Designing an antibody Fv against a probable Fe(2+)-trafficking protein

The target is a probable Fe(2+)-trafficking protein from Chloroflexota: MTRETKTITVVQCVKLGQELPALDRPPFPGPLGQRIYDEISKYAYSQWQDQARLLINHYGLNMADPRSQEFLFEQMEAFLFDEGSGAAVAGAPVAGGKGGPARK

The starting Fv, numbered sequentially along each chain: VH: QVQLVQSGAEVKKPGASVKVSCKASGYTFTSYWMHWVRQAPGQGLEWMGYIYPEDGETNYHQNFKDRVTMTRDTSISTAYMELSRLRSDDTAVYYCARGGPSGRGSVGFDPWGQGTTVTVSS VL: DIVMSQSPSSLSASVGDRVTITCKSSQSLYQDFIWGNFLAWYQQKPGKSPKLLIYWASNRESGVPDRFSGSGSGTDFTLTISSLQPEDFATYYCQQFYDGYTFGQGTKLEIK

Folding the sequences together gives this model.
Amino acid sequence: MTRETKTITVVQCVKLGQELPALDRPPFPGPLGQRIYDEISKYAYSQWQDQARLLINHYGLNMADPRSQEFLFEQMEAFLFDEGSGAAVAGAPVAGGKGGPARK
Amino acid sequence: QVQLVQSGAEVKKPGASVKVSCKASGYTFTSYWMHWVRQAPGQGLEWMGYIYPEDGETNYHQNFKDRVTMTRDTSISTAYMELSRLRSDDTAVYYCARGGPSGRGSVGFDPWGQGTTVTVSS
Amino acid sequence: DIVMSQSPSSLSASVGDRVTITCKSSQSLYQDFIWGNFLAWYQQKPGKSPKLLIYWASNRESGVPDRFSGSGSGTDFTLTISSLQPEDFATYYCQQFYDGYTFGQGTKLEIK
């Protein structure tokens, strides 16, 4: 019985600047989820997940509060694609901006 | 108040087309996905597709892909769904429903329009 | 398409009862600890459009009474109404938005 070689899909990772293994699927539906799938390696996404854990712990985010997820969504986009403020998010969030964590 | 108001009931013969309108108010129309969902009498909910109003990008469920056209007019904050080559089993209530903000399609549909009854009878 | 199966298809209950409705998906709806589960619950009264109750499996939409709660993860999800009110008699739908947008077949909650 010959052993099957596993095929690995790669992307040109815009965060890490090289061709690296892709995510298995978009992290969520919609244009930004697809953009992450197309442009971000699983390693860069893992770095974002590490950053998200730090943000959750530092700010004591309540993950049952939708404002916490809105905050993390903005932080993710900045982390992966734009180190500055003002990365365009289609359907920009109302109020709160990029400054504060969600209230508990 | 966020609101979706749909056009009135339609009666059509088989082979005709119907175009349902959905006028949005109380929010930035171009910043949110717009979905269309239908419900046949006594049946559950069936997703038909979406349009992103800012650029007009659409995604249709395979069952409707060759008969449905979704459009919008951003100047009047109105989305449209047109279904062609109508059959008797297209008799249903047709809803528009606002999806999540663009880029965050993960929040469920809220609000829904009041529904438009389309009756297809020979 | 991801198949969504609700249970029961209908049930009868009295005002004040605790009610549980379940929803099972044909594949996991869990993405990760950040985004959770891509599942919503809707209420539909006769002759009315659906109303969003719960999104991300457990997040209550604004204005929804706290007697409604969602729980579960992966493939198994539950909507609970802790003390039924007269206005809660309706049909309830779950919906996945992990891959496409599929609804369960509905659960009709009737007065006993």

All structures and outcomes here are computed predictions, not laboratory measurements.

What does light I34Q + W35H + Y98E do?

Prediction: It greatly destabilizes the complex. Light I34 normally rests against target W48, Q49 and A52, light W35 against target F28, F73 and M76, and light Y98 against target R25. The mutant cannot be placed reliably, plausibly because polar replacements suit this largely hydrophobic surface poorly.

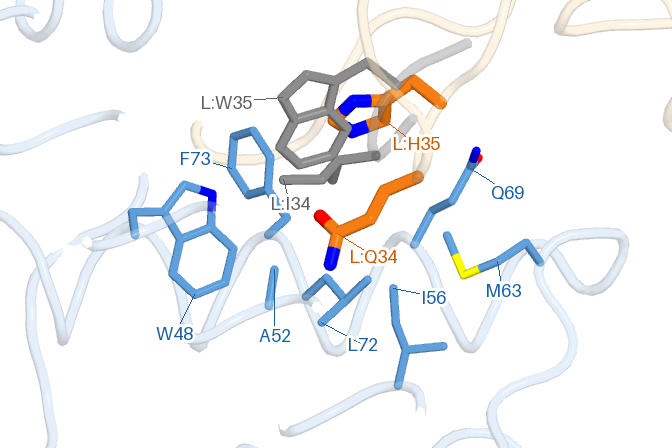
Light W35H + I34Q, overlaid on the earlier pose near target W48, A52 and F73, with old side chains gray, new ones orange and target residues blue. The close-ups each come from a single predicted structure, whose polar contacts are dashed; some don't hold up in repeat predictions, and the text doesn't count them.

How does heavy R104Q + S106T with light Y55E fare?

Prediction: The complex is strongly destabilized. The original residues meet target F73, P29 (faintly) and P66, respectively. The mutant's pose is uncertain, but it may miss the broad packing surfaces of arginine and tyrosine.

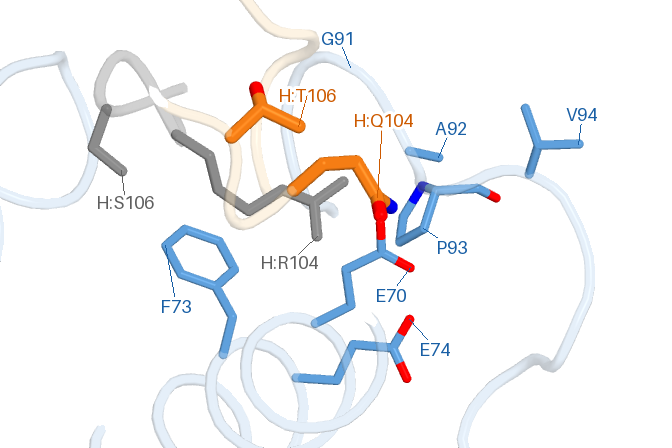
Heavy R104Q + S106T, overlaid on the earlier pose near target E70, F73 and E74.

What about light Q31Y + Y98Q?

Prediction: This pair stabilizes the complex and becomes the current lead. Light Q31 reached target R25 and P27; tyrosine lies along R25, P26, P27 and Y45 and hydrogen-bonds to the R25 backbone. Aromatic rings pair well with prolines, which may outweigh the hydrogen bonds to target R25 lost at light 98.

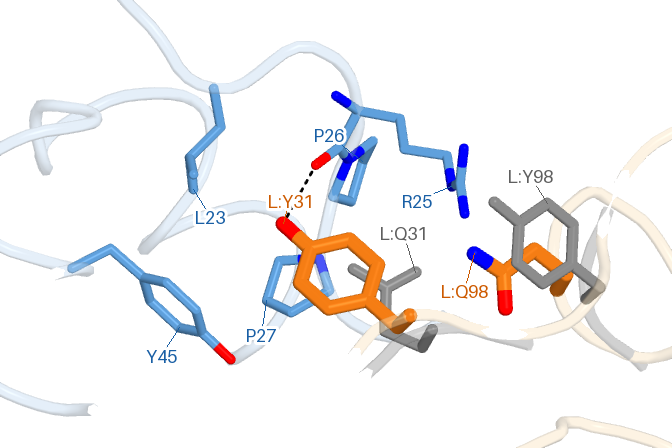
Light Q31Y + Y98Q beside target R25, P26, P27 and Y45.

What follows from light Y31Q + Q98Y + Y101F?

Prediction: Relative to the current lead, it destabilizes the complex. Light Q31 keeps only target P27, while light F101 meets target P29 as tyrosine did. The lost ring at light 31 seems the likelier cause.

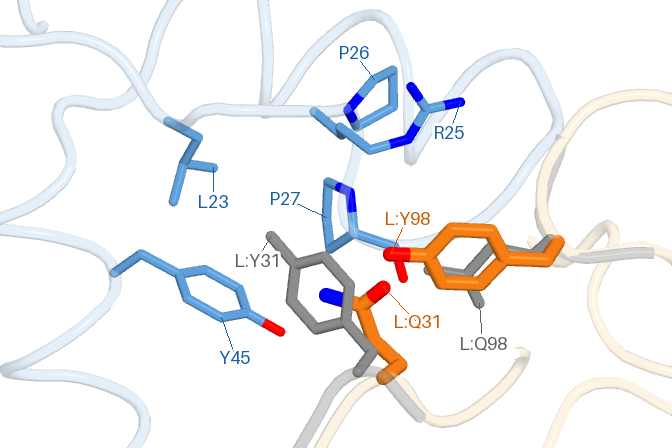
Light Y31Q + Q98Y beside target R25, P27 and Y45.

And light Y30L + Y31Q + Q98Y?

Prediction: This mutant is far less stable in complex with the target. It removes the light Y31 ring and alters neighboring Y30, whose backbone hydrogen-bonds to target R25. With no dependable pose, the substitutions' roles remain unresolved.

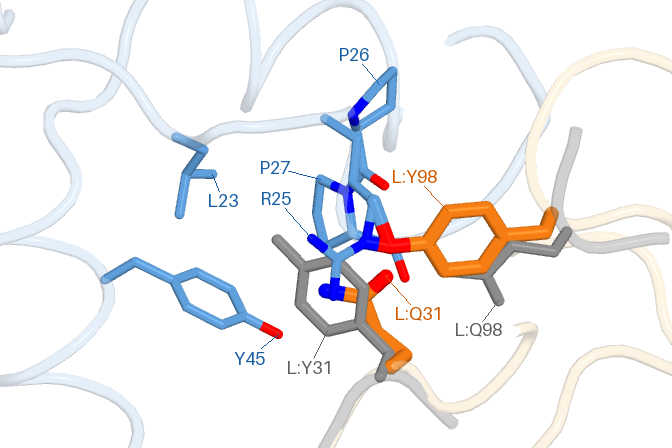
Light Y31Q + Q98Y near target L23, R25 and P27.

What happens with heavy Y32H + D55N and light Y30L?

Prediction: The complex is stabilized, and all three substitutions carry forward. Neither heavy position touches the target steadily, before or after. Light 30 loses its backbone hydrogen bond to target R25, and light N59 its bond to target A64, while light Q98 gains one to the target P27 backbone. These contacts do not clearly explain the gain.

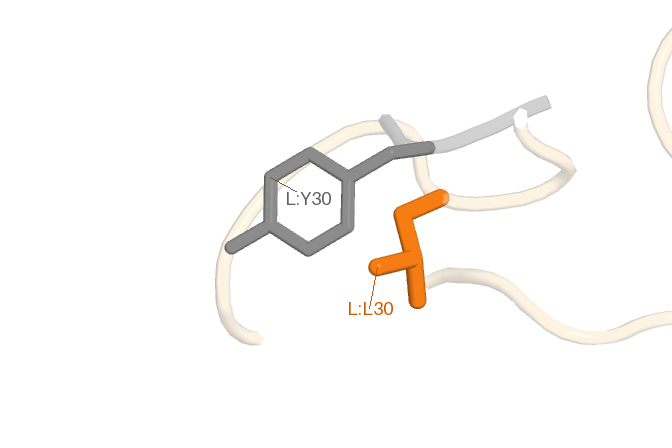
Light Y30L, with no target residue close enough to draw.

How about heavy Y52D + S102D with light Y55R?

Prediction: Together they sharply destabilize the complex. Heavy Y52 leaned on target P31, and the other two grazed target P31 and P66. None of the charged replacements holds a contact, and light W35 loses target F28, suggesting disruption beyond the substituted sites.

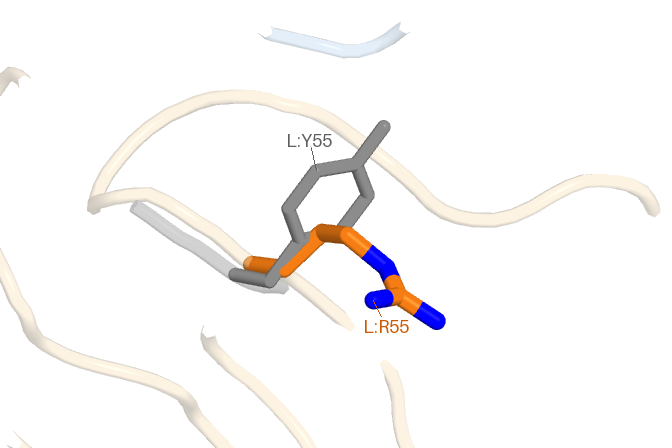
Light Y55R, with the old binder overlaid on the new pose and no target residue within drawing range.

What comes of heavy G105Y with light Y31L + I34L?

Prediction: A large destabilization results. Leucine cannot reproduce the light Y31 hydrogen bond, and it branches differently from light I34, which sits against target W48 and A52. Heavy 105 also gains bulk. Any of these could matter, as the pose is unresolved.

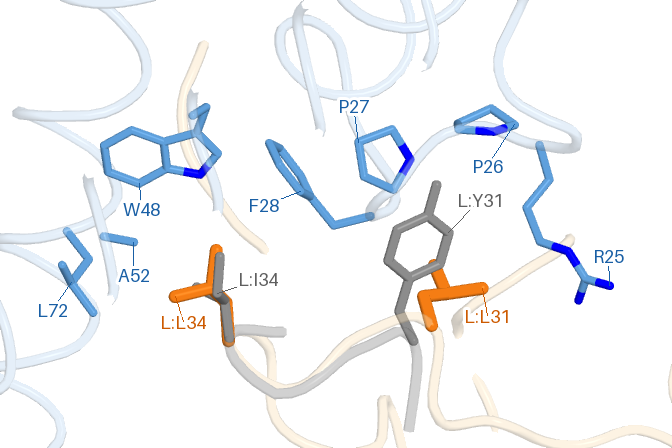
Light I34L + Y31L near target R25, P27, W48 and A52.

What is the effect of light F33Q + F38V + D99Q?

Prediction: It heavily destabilizes the complex. In the current lead, light F33 covers target Q49, A52, R53 and I56, light F38 meets target F28, and light D99 forms a salt bridge with target R25. Removing both rings and the charge may be why no reliable arrangement emerges.

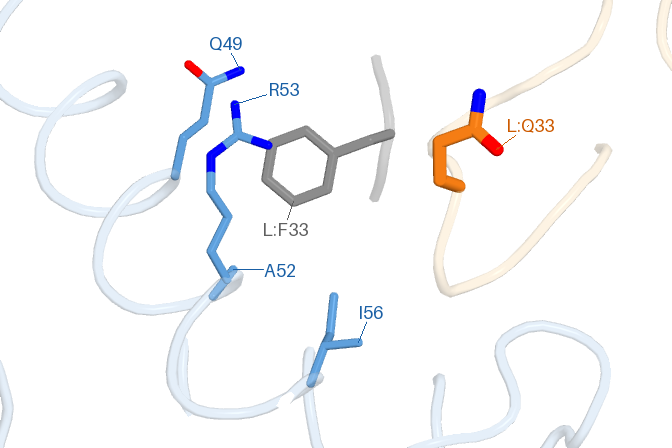
Light F33Q, overlaid on the earlier pose beside target Q49, A52, R53 and I56.

Where does light Y31M + Q98V + Y101I leave the complex?

Prediction: It is greatly destabilized. The original side chains follow the target loop from R25 to P29, with light Y31 and Q98 hydrogen-bonding to its backbone. The mutant's placement is uncertain, but hydrophobicity alone appears insufficient here.

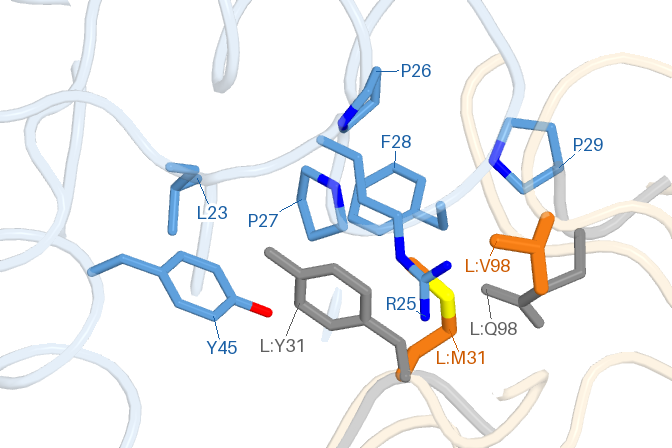
Light Y31M + Q98V beside target R25, P27 and P29.

What does light F97Y + Y101L change?

Prediction: The pair destabilizes the complex. Light 97 only grazes target P29 with either ring, while leucine loses the contact light Y101 made with that proline. New hydrogen bonds to target R25 and Q69 elsewhere apparently fail to compensate.

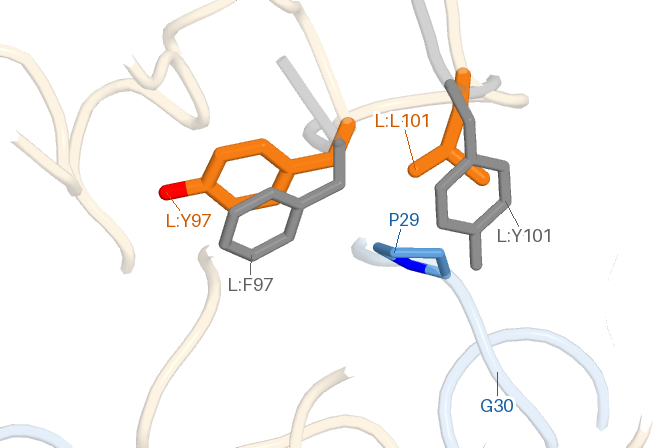
Light F97Y + Y101L beside target P29 and G30.

How does the complex respond to heavy S102R with light D32S + F38Y?

Prediction: Its stability falls steeply. Light D32 hydrogen-bonds to target Y45 and Q49, which serine may be too short to reach. A new hydroxyl near target F28 or arginine near target P31 could also interfere; no trustworthy pose settles it.

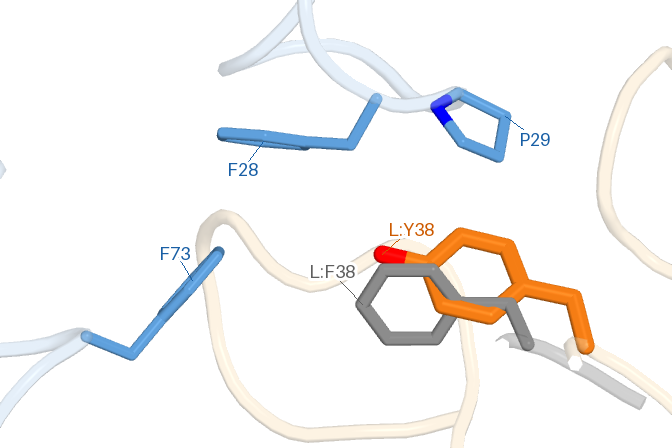
Light F38Y beside target F28, P29 and F73.

What if heavy G105P accompanies light Y31Q?

Prediction: This strongly destabilizes the complex. Heavy G105 has no steady contact to lose, whereas light Y31 spans target R25 to P27. The mutant cannot be positioned with confidence, but earlier replacements of that tyrosine make its loss the main suspect.

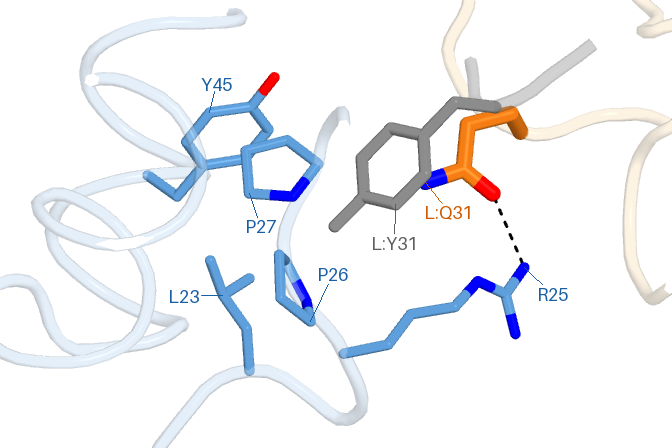
Light Y31Q beside target R25, P26, P27 and Y45.

And heavy Y52N + G105P + S106G?

Prediction: These stabilize the complex, giving a new current lead. Heavy 52 releases target P31, but heavy P105 settles against target F28 and F73, and the heavy G106 backbone hydrogen-bonds to target Q69. Proline may stiffen CDR-H3 while offering those aromatic rings a nonpolar partner, though its contribution is not isolated.

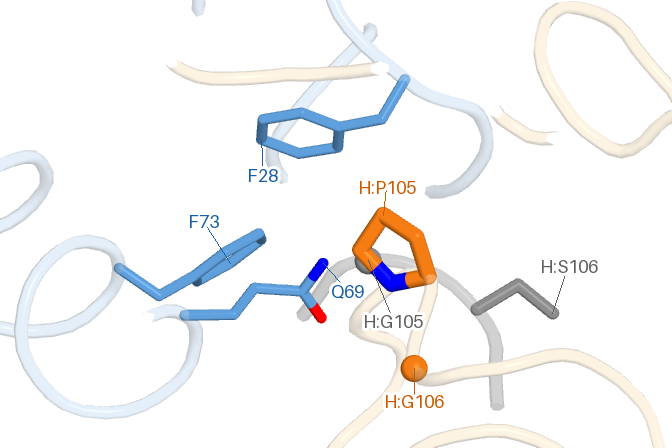
Heavy G105P + S106G beside target F28, Q69 and F73.

What results from heavy P101I + S102D with light E61A?

Prediction: Stability is essentially unchanged, so the current lead stays. Isoleucine touches target E70 as proline did, and the other two positions make no lasting contact before or after.

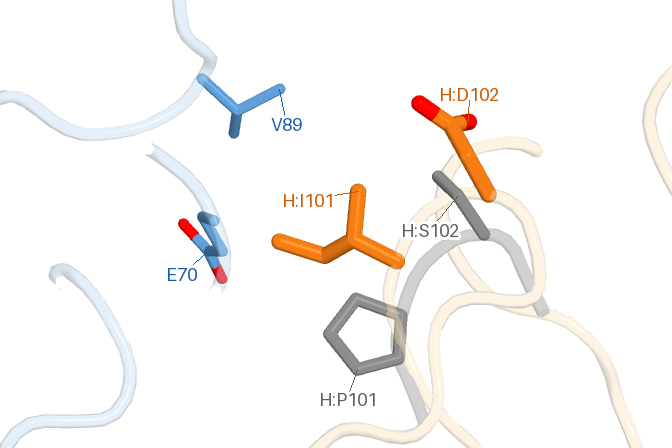
Heavy P101I + S102D near target E70 and V89.

What about heavy S31D + P101I + S102D?

Prediction: This combination stabilizes the complex and is kept. Heavy D31 stays out of contact, I101 lacks proline's contact with target E70, and D102 just brushes target E77. Nearby, heavy G103 gains a backbone-to-backbone hydrogen bond with target L32, and heavy R104 switches its salt bridge from target E70 to E77, while heavy G106 and V107 lose contacts. The benefit may be an indirect rearrangement of CDR-H3. Heavy S31D cannot take sole credit, since the previous mutant also carried light E61A.

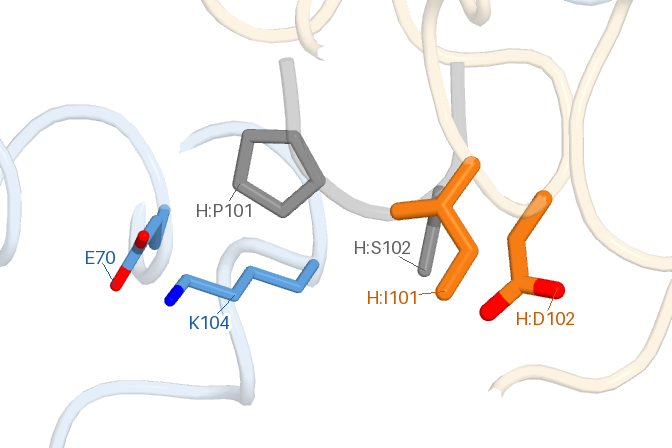
Heavy S102D + P101I near target E70 and K104.

This mutant is the best overall, predicted to form a far more stable complex than the starting design: VH: QVQLVQSGAEVKKPGASVKVSCKASGYTFTDHWMHWVRQAPGQGLEWMGYINPENGETNYHQNFKDRVTMTRDTSISTAYMELSRLRSDDTAVYYCARGGIDGRPGVGFDPWGQGTTVTVSS VL: DIVMSQSPSSLSASVGDRVTITCKSSQSLLYDFIWGNFLAWYQQKPGKSPKLLIYWASNRESGVPDRFSGSGSGTDFTLTISSLQPEDFATYYCQQFQDGYTFGQGTKLEIK

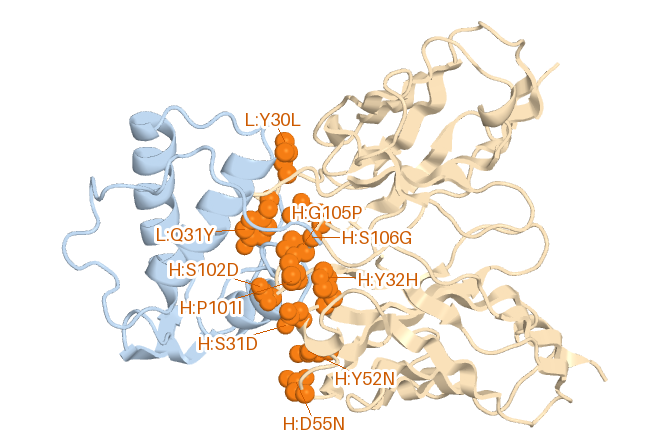
The whole final complex, with the target pale blue, the binder pale orange and side chains that differ from the start as orange spheres.

The predictions favor an interface built around CDR-L1: tyrosine at light 31 along target R25 to P27, a hydrogen-bond acceptor at light 32 for target Y45 and Q49, and hydrophobic light F33, I34 and W35 against the target helices. Light Q98 adds a hydrogen bond to the target loop's backbone, and aromatic light F38, Y101, Y55 and W56 cover target F28, P29 and P66. In CDR-H3, they favor heavy P105 against target F28 and F73, heavy R104 paired with target E77, and the heavy G103 backbone within reach of target L32.

They disfavor replacing light Y31, making light 33 to 35 polar, charging light 55, or exchanging the ring at light 101 for an aliphatic side chain. Because substitutions came in groups, each of these preferences is an inference, with light Y31 the best supported.